The target was a MORN repeat protein from Chitinophagaceae, or possibly one domain of it. The site of interest was a surface of beta strands with a few loops alongside.

The target sequence: MKIKHAYAKLLFRLFIILAIPFAGHAQKTKTANQPVYGKYGCTASRFSGGQIEYTPKGSFVIKANGTYTYYGFKEPSNGKFTVDKDGNLLFTGGYFNGGKAEKIDRPNKFFLTAPGISEHRWTCGLVN

The binder was a nanobody, numbered here sequentially along its chain, and it started as: QVQLVESGGGLVQPGGSLRLSCAASGSISSFLAVGWYRQAPGEQRESVASMSYSGSTYYADSVKGRFTISRDNAKNTVALQMNSLKPEDTAVYYCHALEDLGFDQYHYWGQGTQVTVSS

The two are predicted to dock like this:
């Protein structure tokens, strides 16, 4: 299985190196810990009796304007998110309302929990 | 990379007790499961006990009621309390962690600690 590299989709503006960067890039403030924006596919895993059982849980898309859409139902579910100081996503509205995508020690992957999610967590990773 | 280091093995008489401990170099709260395997000479490695991230436990039938797995996420440790030990429990015991990242599975193993149950 290939890990999709979405780094090319998140354009780091390297104006600092090539253009004489003023410290006041109006759009460059706290870019550390920002997610790669795009589509994340989710699974739930259950470990029982020494075996892993996987259940697909659909996908969500996050955009730089702070919106997300979940595509796990017949109709999309829309909401918003913010990024905390550790790079976690904090959701409001939509299916993930009150939920959190916790950044883990792997690129472009999260553990997702929310009040509407019956499993303890979903593992979600960036796709195409 | 996660490293796992076992301790607490040794020689004990039948009916005795030992407590194995496993220290992890990374956060164990992020793993799908942590646990213990054992391997006696000439035998296949077998699962002894495991615990999911939600706290659900599994024990091999041969150790149920005698062994107890526990973990301390703040200290990044996993323990196996082994009571009422029998000669059949003699084996090398390995700490194990399972990291599951949406079908990307990683297994981490300690180097093992010897447990010998003999008169």
């Amino acid at each position: 299985m290939k890990i999709k590299h979405a780094y090319a989709k998140l354009l780091f503006r390297l104006f600092i190196i090539l253009a004489i960067p003023f410290a006041g890039h109006a759009q460059k403030t706290k870019t550390a810990n920002q997610p790669v924006y795009g589509k994340y596919g989710c699974t739930a895993s259950r470990f029982s009796g020494g075996q892993i059982e996987y259940t697909p849980k659909g996908s969500f898309v996050i955009k730089a304007n702070g919106t997300y859409t979940y595509y796990g139902f017949k109709e999309p579910s829309n909401g918003k998110f913010t990024v905390d100081k550790d790079g976690n996503l904090l959701f409001t509205g939509g299916y993930f309302n009150g939920g959190k995508a916790e950044k883990i020690d792997r690129p472009n992957k999260f553990f997702l929990t929310a009040p509407g999610i019956s499993e303890h967590r979903w593992t979600c990773g960036l796709v195409n | 990379q996660v490293q796992l280091v076992e301790s607490g093995g040794g020689l004990v008489q039948p009916g005795g007790s030992l407590r194995l401990s496993c220290a992890a170099s990374g956060s164990i709260s992020s793993f799908l499961a942590v646990g213990w395997y054992r391997q006696a000479p000439g035998e296949q490695r077998e699962s002894v006990a495991s615990m999911s991230y939600s706290g659900s436990t599994y024990y091999a039938d041969s150790v149920k009621g005698r062994f107890t797995i526990s973990r301390d996420n703040a200290k990044n440790t996993v323990a196996l309390q082994m009571n009422s030990l029998k000669p059949e429990d003699t084996a090398v015991y390995y700490c194990h962690a399972l990291e599951d990242l949406g079908f990307d599975q990683y297994h981490y193993w300690g180097q093992g600690t010897q447990v010998t149950v003999s008169s």

All the structures and binding effects that follow were computed, and none was observed in an experiment. Each round mutated the best design so far, the baseline, and was judged against it. At the outset, the nanobody could not be placed reliably on the target.

Round one tried F31D in the binder's CDR1, and the predicted effect was negative. An aromatic ring became a small acid, but neither version had a dependable position on the target, so contacts offered no explanation.

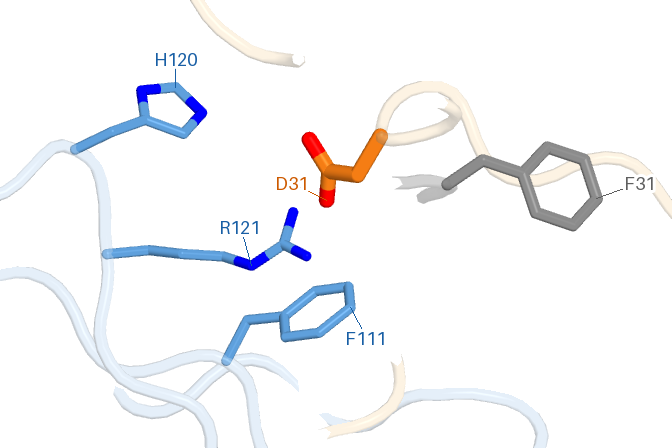
F31D near target F111, H120 and R121, with the old side chain in gray, the new one in orange and target residues in blue. The close-ups each come from a single predicted structure, whose polar contacts are dashed; the discussion ignores those that don't recur across predictions.

Round two paired S30F+D100Y, in CDR1 and CDR3, also with a negative predicted effect. Two small polar side chains became aromatic. The placement stayed uncertain, and neither mutation could be singled out.

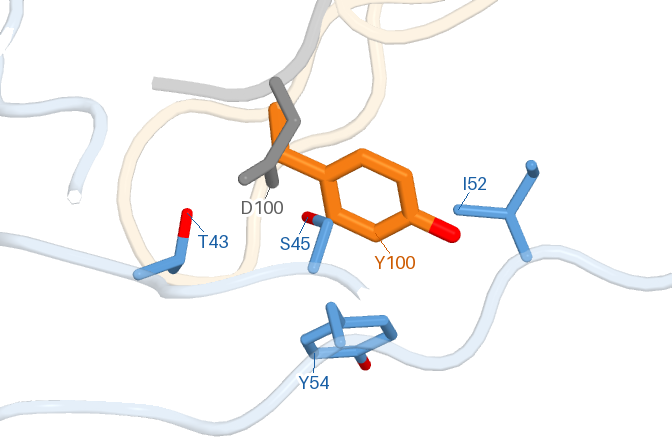
D100Y near target T43, S45, I52 and Y54, with the old binder laid onto the new pose.

For A33Y+Y53T, in round three, the prediction was negative. This added a ring to CDR1 and removed one from CDR2, still with no trustworthy interface to interpret.

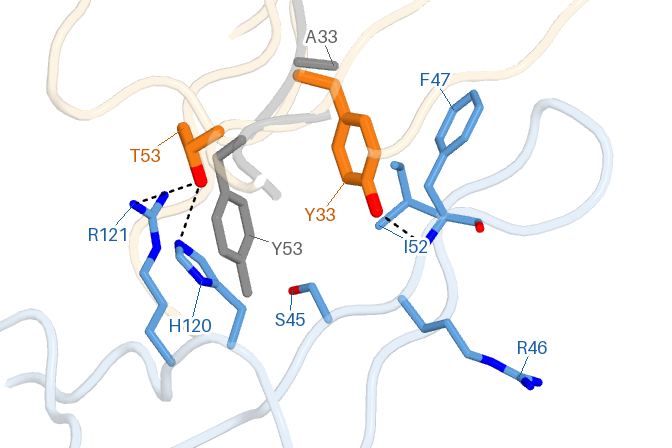
A33Y+Y53T with target F47, I52, H120 and R121.

Y53E, in round four, had a neutral predicted effect. With the binder's placement unresolved both before and after, this said little about whether an acid suited that CDR2 position.

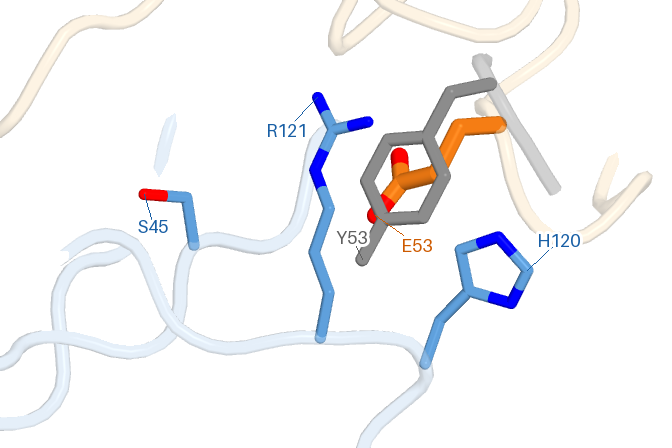
Y53E beside target S45, H120 and R121.

Round five made D104G in CDR3. The predicted effect was strongly positive, and this became the baseline. The nanobody now had a credible position on the target, yet its G104 made no consistent contact. The gain was presumably indirect: glycine may have let the loop bend more favorably, or removing the acid may have relieved an unwelcome charge.

Nearby binder residues did the touching. E99 formed a salt bridge with target K109, G102 made a backbone-to-backbone hydrogen bond with target C42, and F103 lay against target G125 and V127.

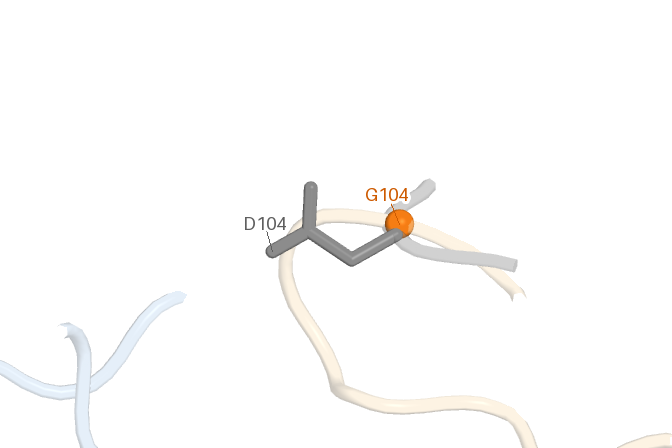
D104G, with the old binder laid onto the new pose and no target residue close enough to draw.

Round six combined S30T+G102A, and the predicted effect was neutral, so the baseline stayed. In CDR1, T30 kept serine's contact with target F111 and added a hydrogen bond involving backbone with target R121. In CDR3, A102 rested on target T123 and C124 in place of the bond to C42.

Elsewhere, binder Y53 and S54 reached target H120, and binder L101 replaced F31 against target R106. Binder E99 and D100 both lost their links to target K109. The gains and losses seem to have roughly cancelled.

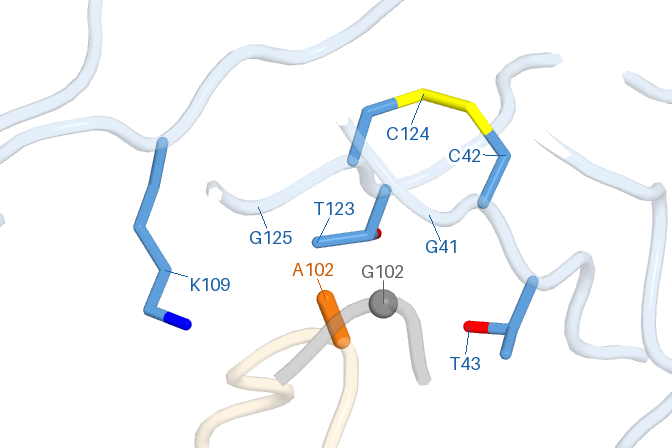
G102A among target C42, T43, K109, T123 and C124.

G102S alone, in round seven, had a strongly negative predicted effect. The glycine had bonded to target C42, whereas the serine variant could no longer be positioned reliably. Backbone pairing brings two chains close together, so there may have been just enough room for alanine's methyl, with some rearrangement, but not for an added hydroxyl.

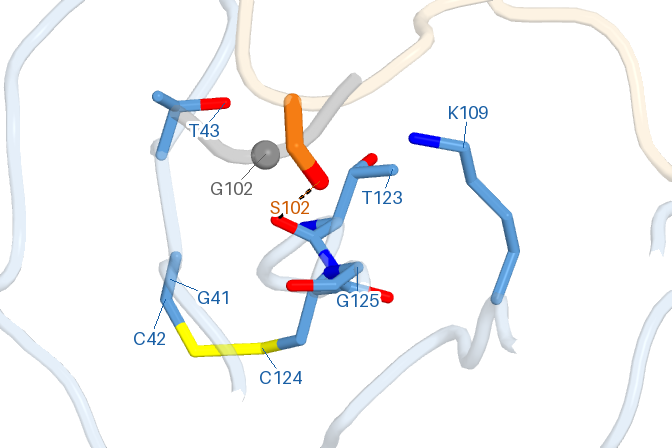
G102S among target C42, T43, T123 and C124.

Round eight introduced S30Y+S54R, and a positive predicted effect made the pair part of the baseline. Where binder S30 had touched only target F111, the tyrosine also covered I104, D105 and R106. A broad ring with a polar tip plausibly suited this mixture of greasy and charged side chains.

In CDR2, binder S54 had lacked a regular partner, while R54 leaned on target H120, as its neighbor Y53 now did too. Binder F31 lost contact with target R106, and binder A33 with target F47. Neither mutation was tested alone, so the credit belonged to the pair.

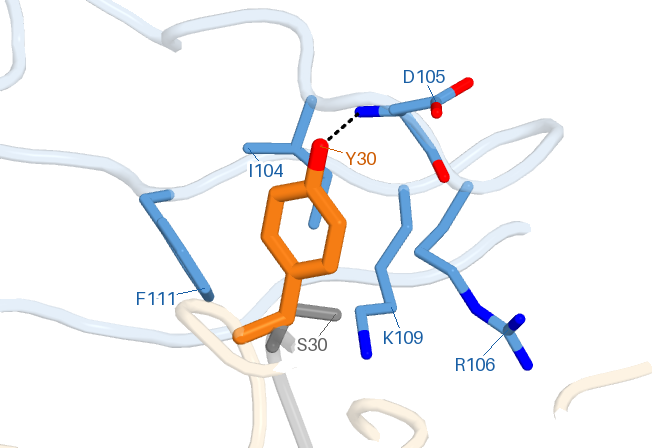
S30Y with target I104, D105, R106 and F111.

The predicted effect of G55R+F103L, in round nine, was negative. Position 55 in CDR2 made no lasting contact as either residue. In CDR3, leucine kept target V127 but traded G125 for G41, and binder G102 lost its hydrogen bond to target C42. The flat phenylalanine ring may have helped hold the loop against the strand, although the arginine could also have contributed to the decline.

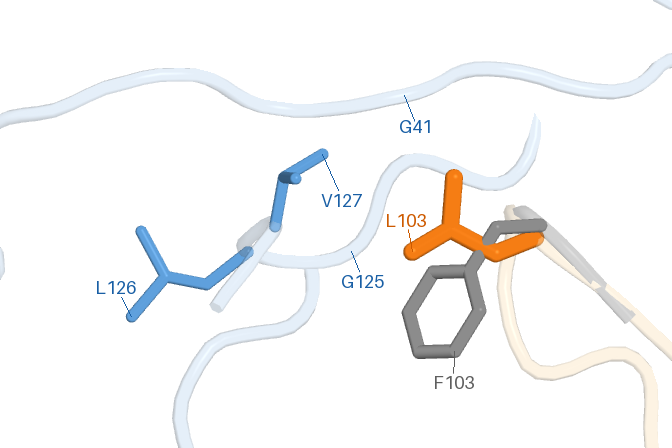
F103L beside target G41, G125, L126 and V127.

Round ten tested D100M+G102L in CDR3, with a strongly negative predicted effect. Binder D100 had hydrogen-bonded to target T43, touched target Y54 and T123, and made a backbone hydrogen bond with target K109. Methionine could not offer the same polar side chain, and leucine added bulk where glycine had paired with target C42. Either could explain why the binder no longer settled into a clear position.

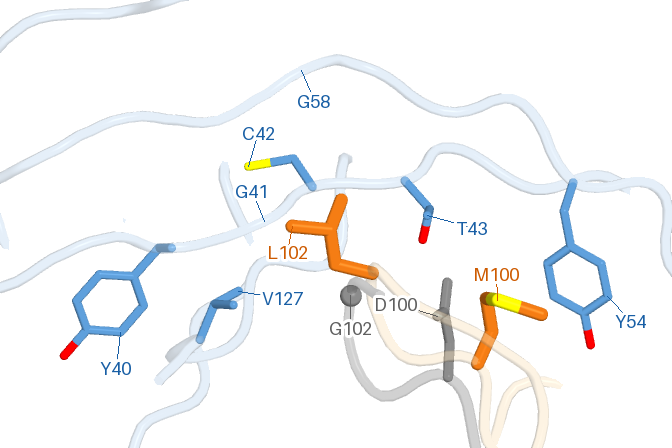
D100M+G102L near target C42, T43 and Y54, with the variant laid onto the earlier design's pose.

With Y53K, in round eleven, the prediction was strongly negative. The CDR2 tyrosine had rested against target H120 and R121, and with lysine the whole placement became doubtful. A likely reason was that lysine gave up the ring surface while bringing a positive charge close to an arginine.

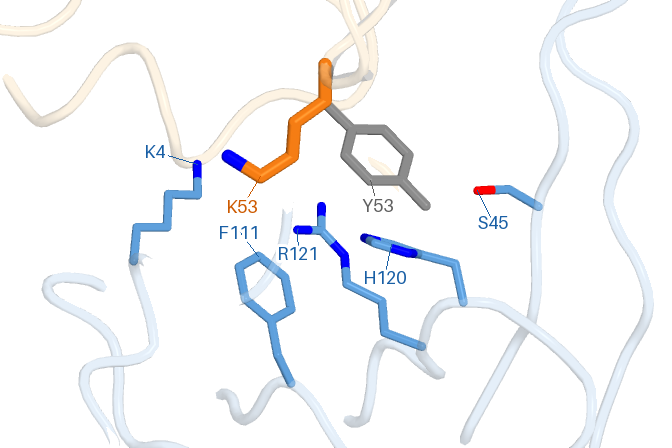
Y53K near target F111, H120 and R121, with the variant laid onto the earlier design's pose.

Round twelve made G102F, and its predicted effect was strongly negative. The backbone pairing with target C42 gave way to an unresolved complex. Since both a small polar group and a large hydrophobic one had fared badly here, lack of space seemed the simplest explanation.

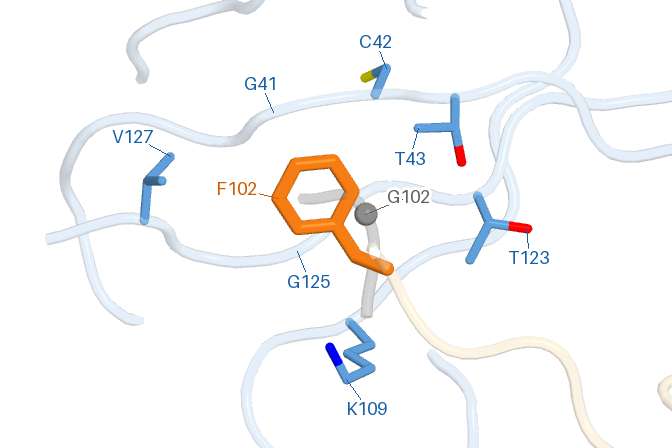
G102F among target C42, T43, T123, G125 and V127.

E99M, in round thirteen, likewise gave a strongly negative prediction. This CDR3 glutamate had formed salt bridges with target R106 and K109. Methionine has similar reach but no charge, and with it the binder lost its well-defined position. The charge pairing thus appeared to anchor the modelled interface.

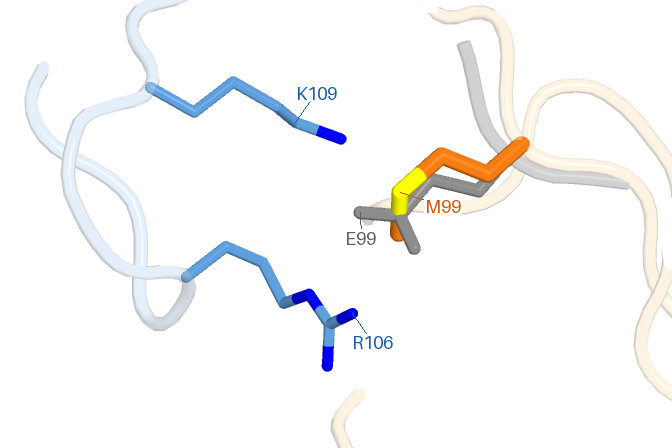
E99M beside target R106 and K109, with the variant laid onto the earlier design's pose.

Round fourteen took Y53T by itself, and the predicted effect was negative. Tyrosine had spanned target H120 and R121, while threonine only grazed R121. It was probably too short to replace the ring, though it did less harm than the positively charged lysine.

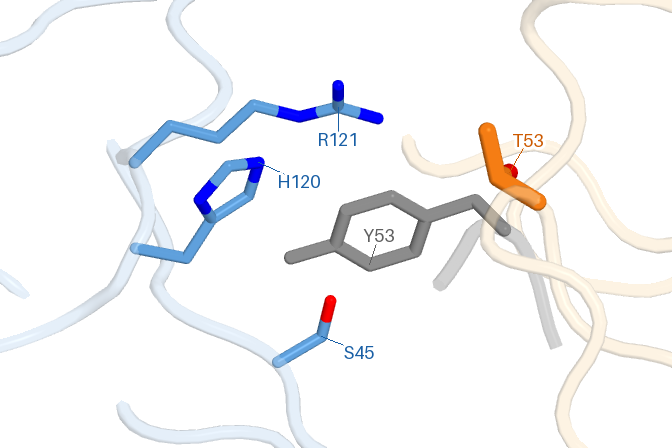
Y53T beside target S45, H120 and R121.

For A33T, in round fifteen, the predicted effect was positive, and the mutation joined the baseline. The CDR1 alanine had only brushed target I52, whereas threonine sat against both I52 and F47. Its small, branched side chain apparently filled a gap beside these hydrophobic residues. Tyrosine had fared poorly here earlier, but alongside another mutation and without a reliable placement, so the size limit remained uncertain.

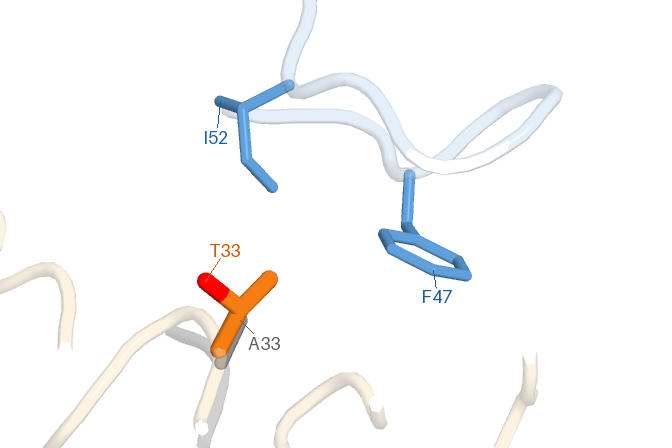
A33T with target F47 and I52.

Round sixteen brought S56N+E99D and a negative predicted effect. In CDR2, asparagine touched target F47 just as serine had. In CDR3, aspartate kept both salt bridges but lost glutamate's additional packing against target R106. That suggested length mattered as well as charge, though the asparagine's share could not be separated.

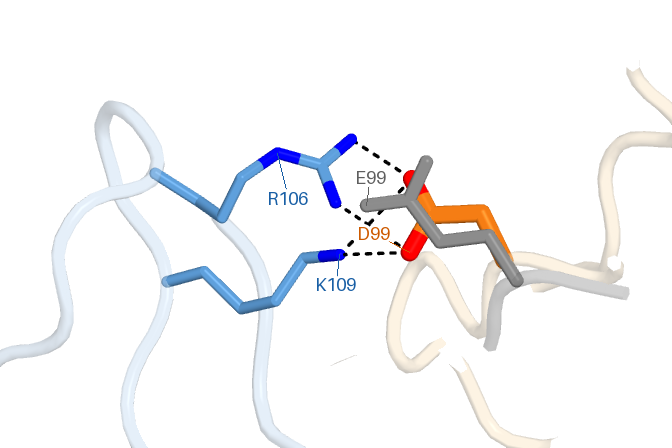
E99D beside target R106 and K109.

Y58F, in round seventeen, was neutral in its predicted effect, and the baseline was kept. Both CDR2 rings lay over target G49 and G50. Glycines leave the backbone exposed to a flat ring, and the tyrosine's hydroxyl seemed to add little.

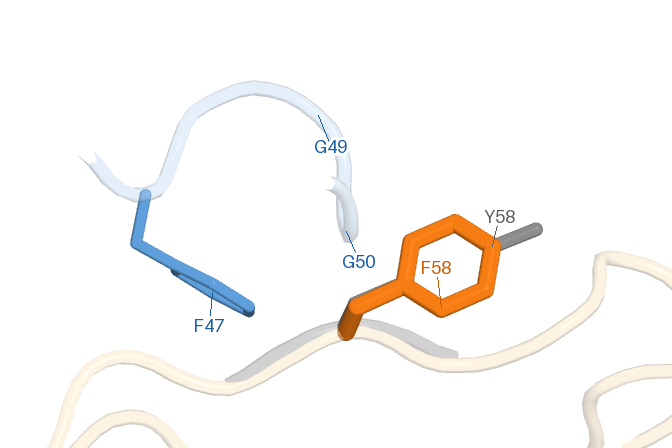
Y58F near target F47, G49 and G50.

The best design overall was the one from round fifteen, carrying S30Y+T33's parent mutation A33T together with S54R+D104G. It was predicted to be far better than the start, with moderate confidence in its interface.

Its sequence: QVQLVESGGGLVQPGGSLRLSCAASGSISYFLTVGWYRQAPGEQRESVASMSYRGSTYYADSVKGRFTISRDNAKNTVALQMNSLKPEDTAVYYCHALEDLGFGQYHYWGQGTQVTVSS

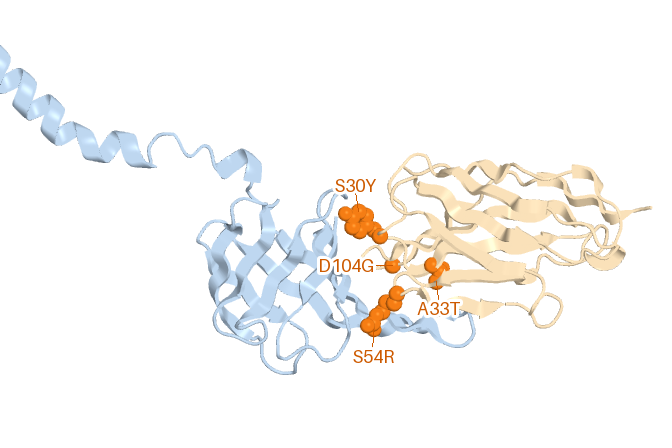
The whole final complex, with the target in pale blue, the binder in pale orange and the side chains that differ from the start as orange spheres.

So what did this target want from a binder? In CDR3, the predictions favored an acid at 99, preferably glutamate, facing target R106 and K109, and glycine at 102 for close backbone pairing with target C42. On less direct evidence, they favored keeping binder D100 for its bond to target T43, and binder F103, which finally lay on target G125 and L126. Glycine at binder position 104 gave the largest predicted gain, apparently from outside the contact surface.

In CDR1 and CDR2, they favored tyrosine at 53 against target H120 and R121, and threonine at 33 against target F47 and I52. Binder Y30, over the target patch around F111, and binder R54, beside target H120, were favored as a pair. Either aromatic ring tried at 58 served over the target's glycines.

The predictions argued against anything larger than alanine at binder position 102, against removing the charge at 99, and against lysine or a short side chain like threonine at 53. Overall, they favored an acid facing the target's basic pair, rings on its exposed surfaces, and minimal bulk where the two backbones met.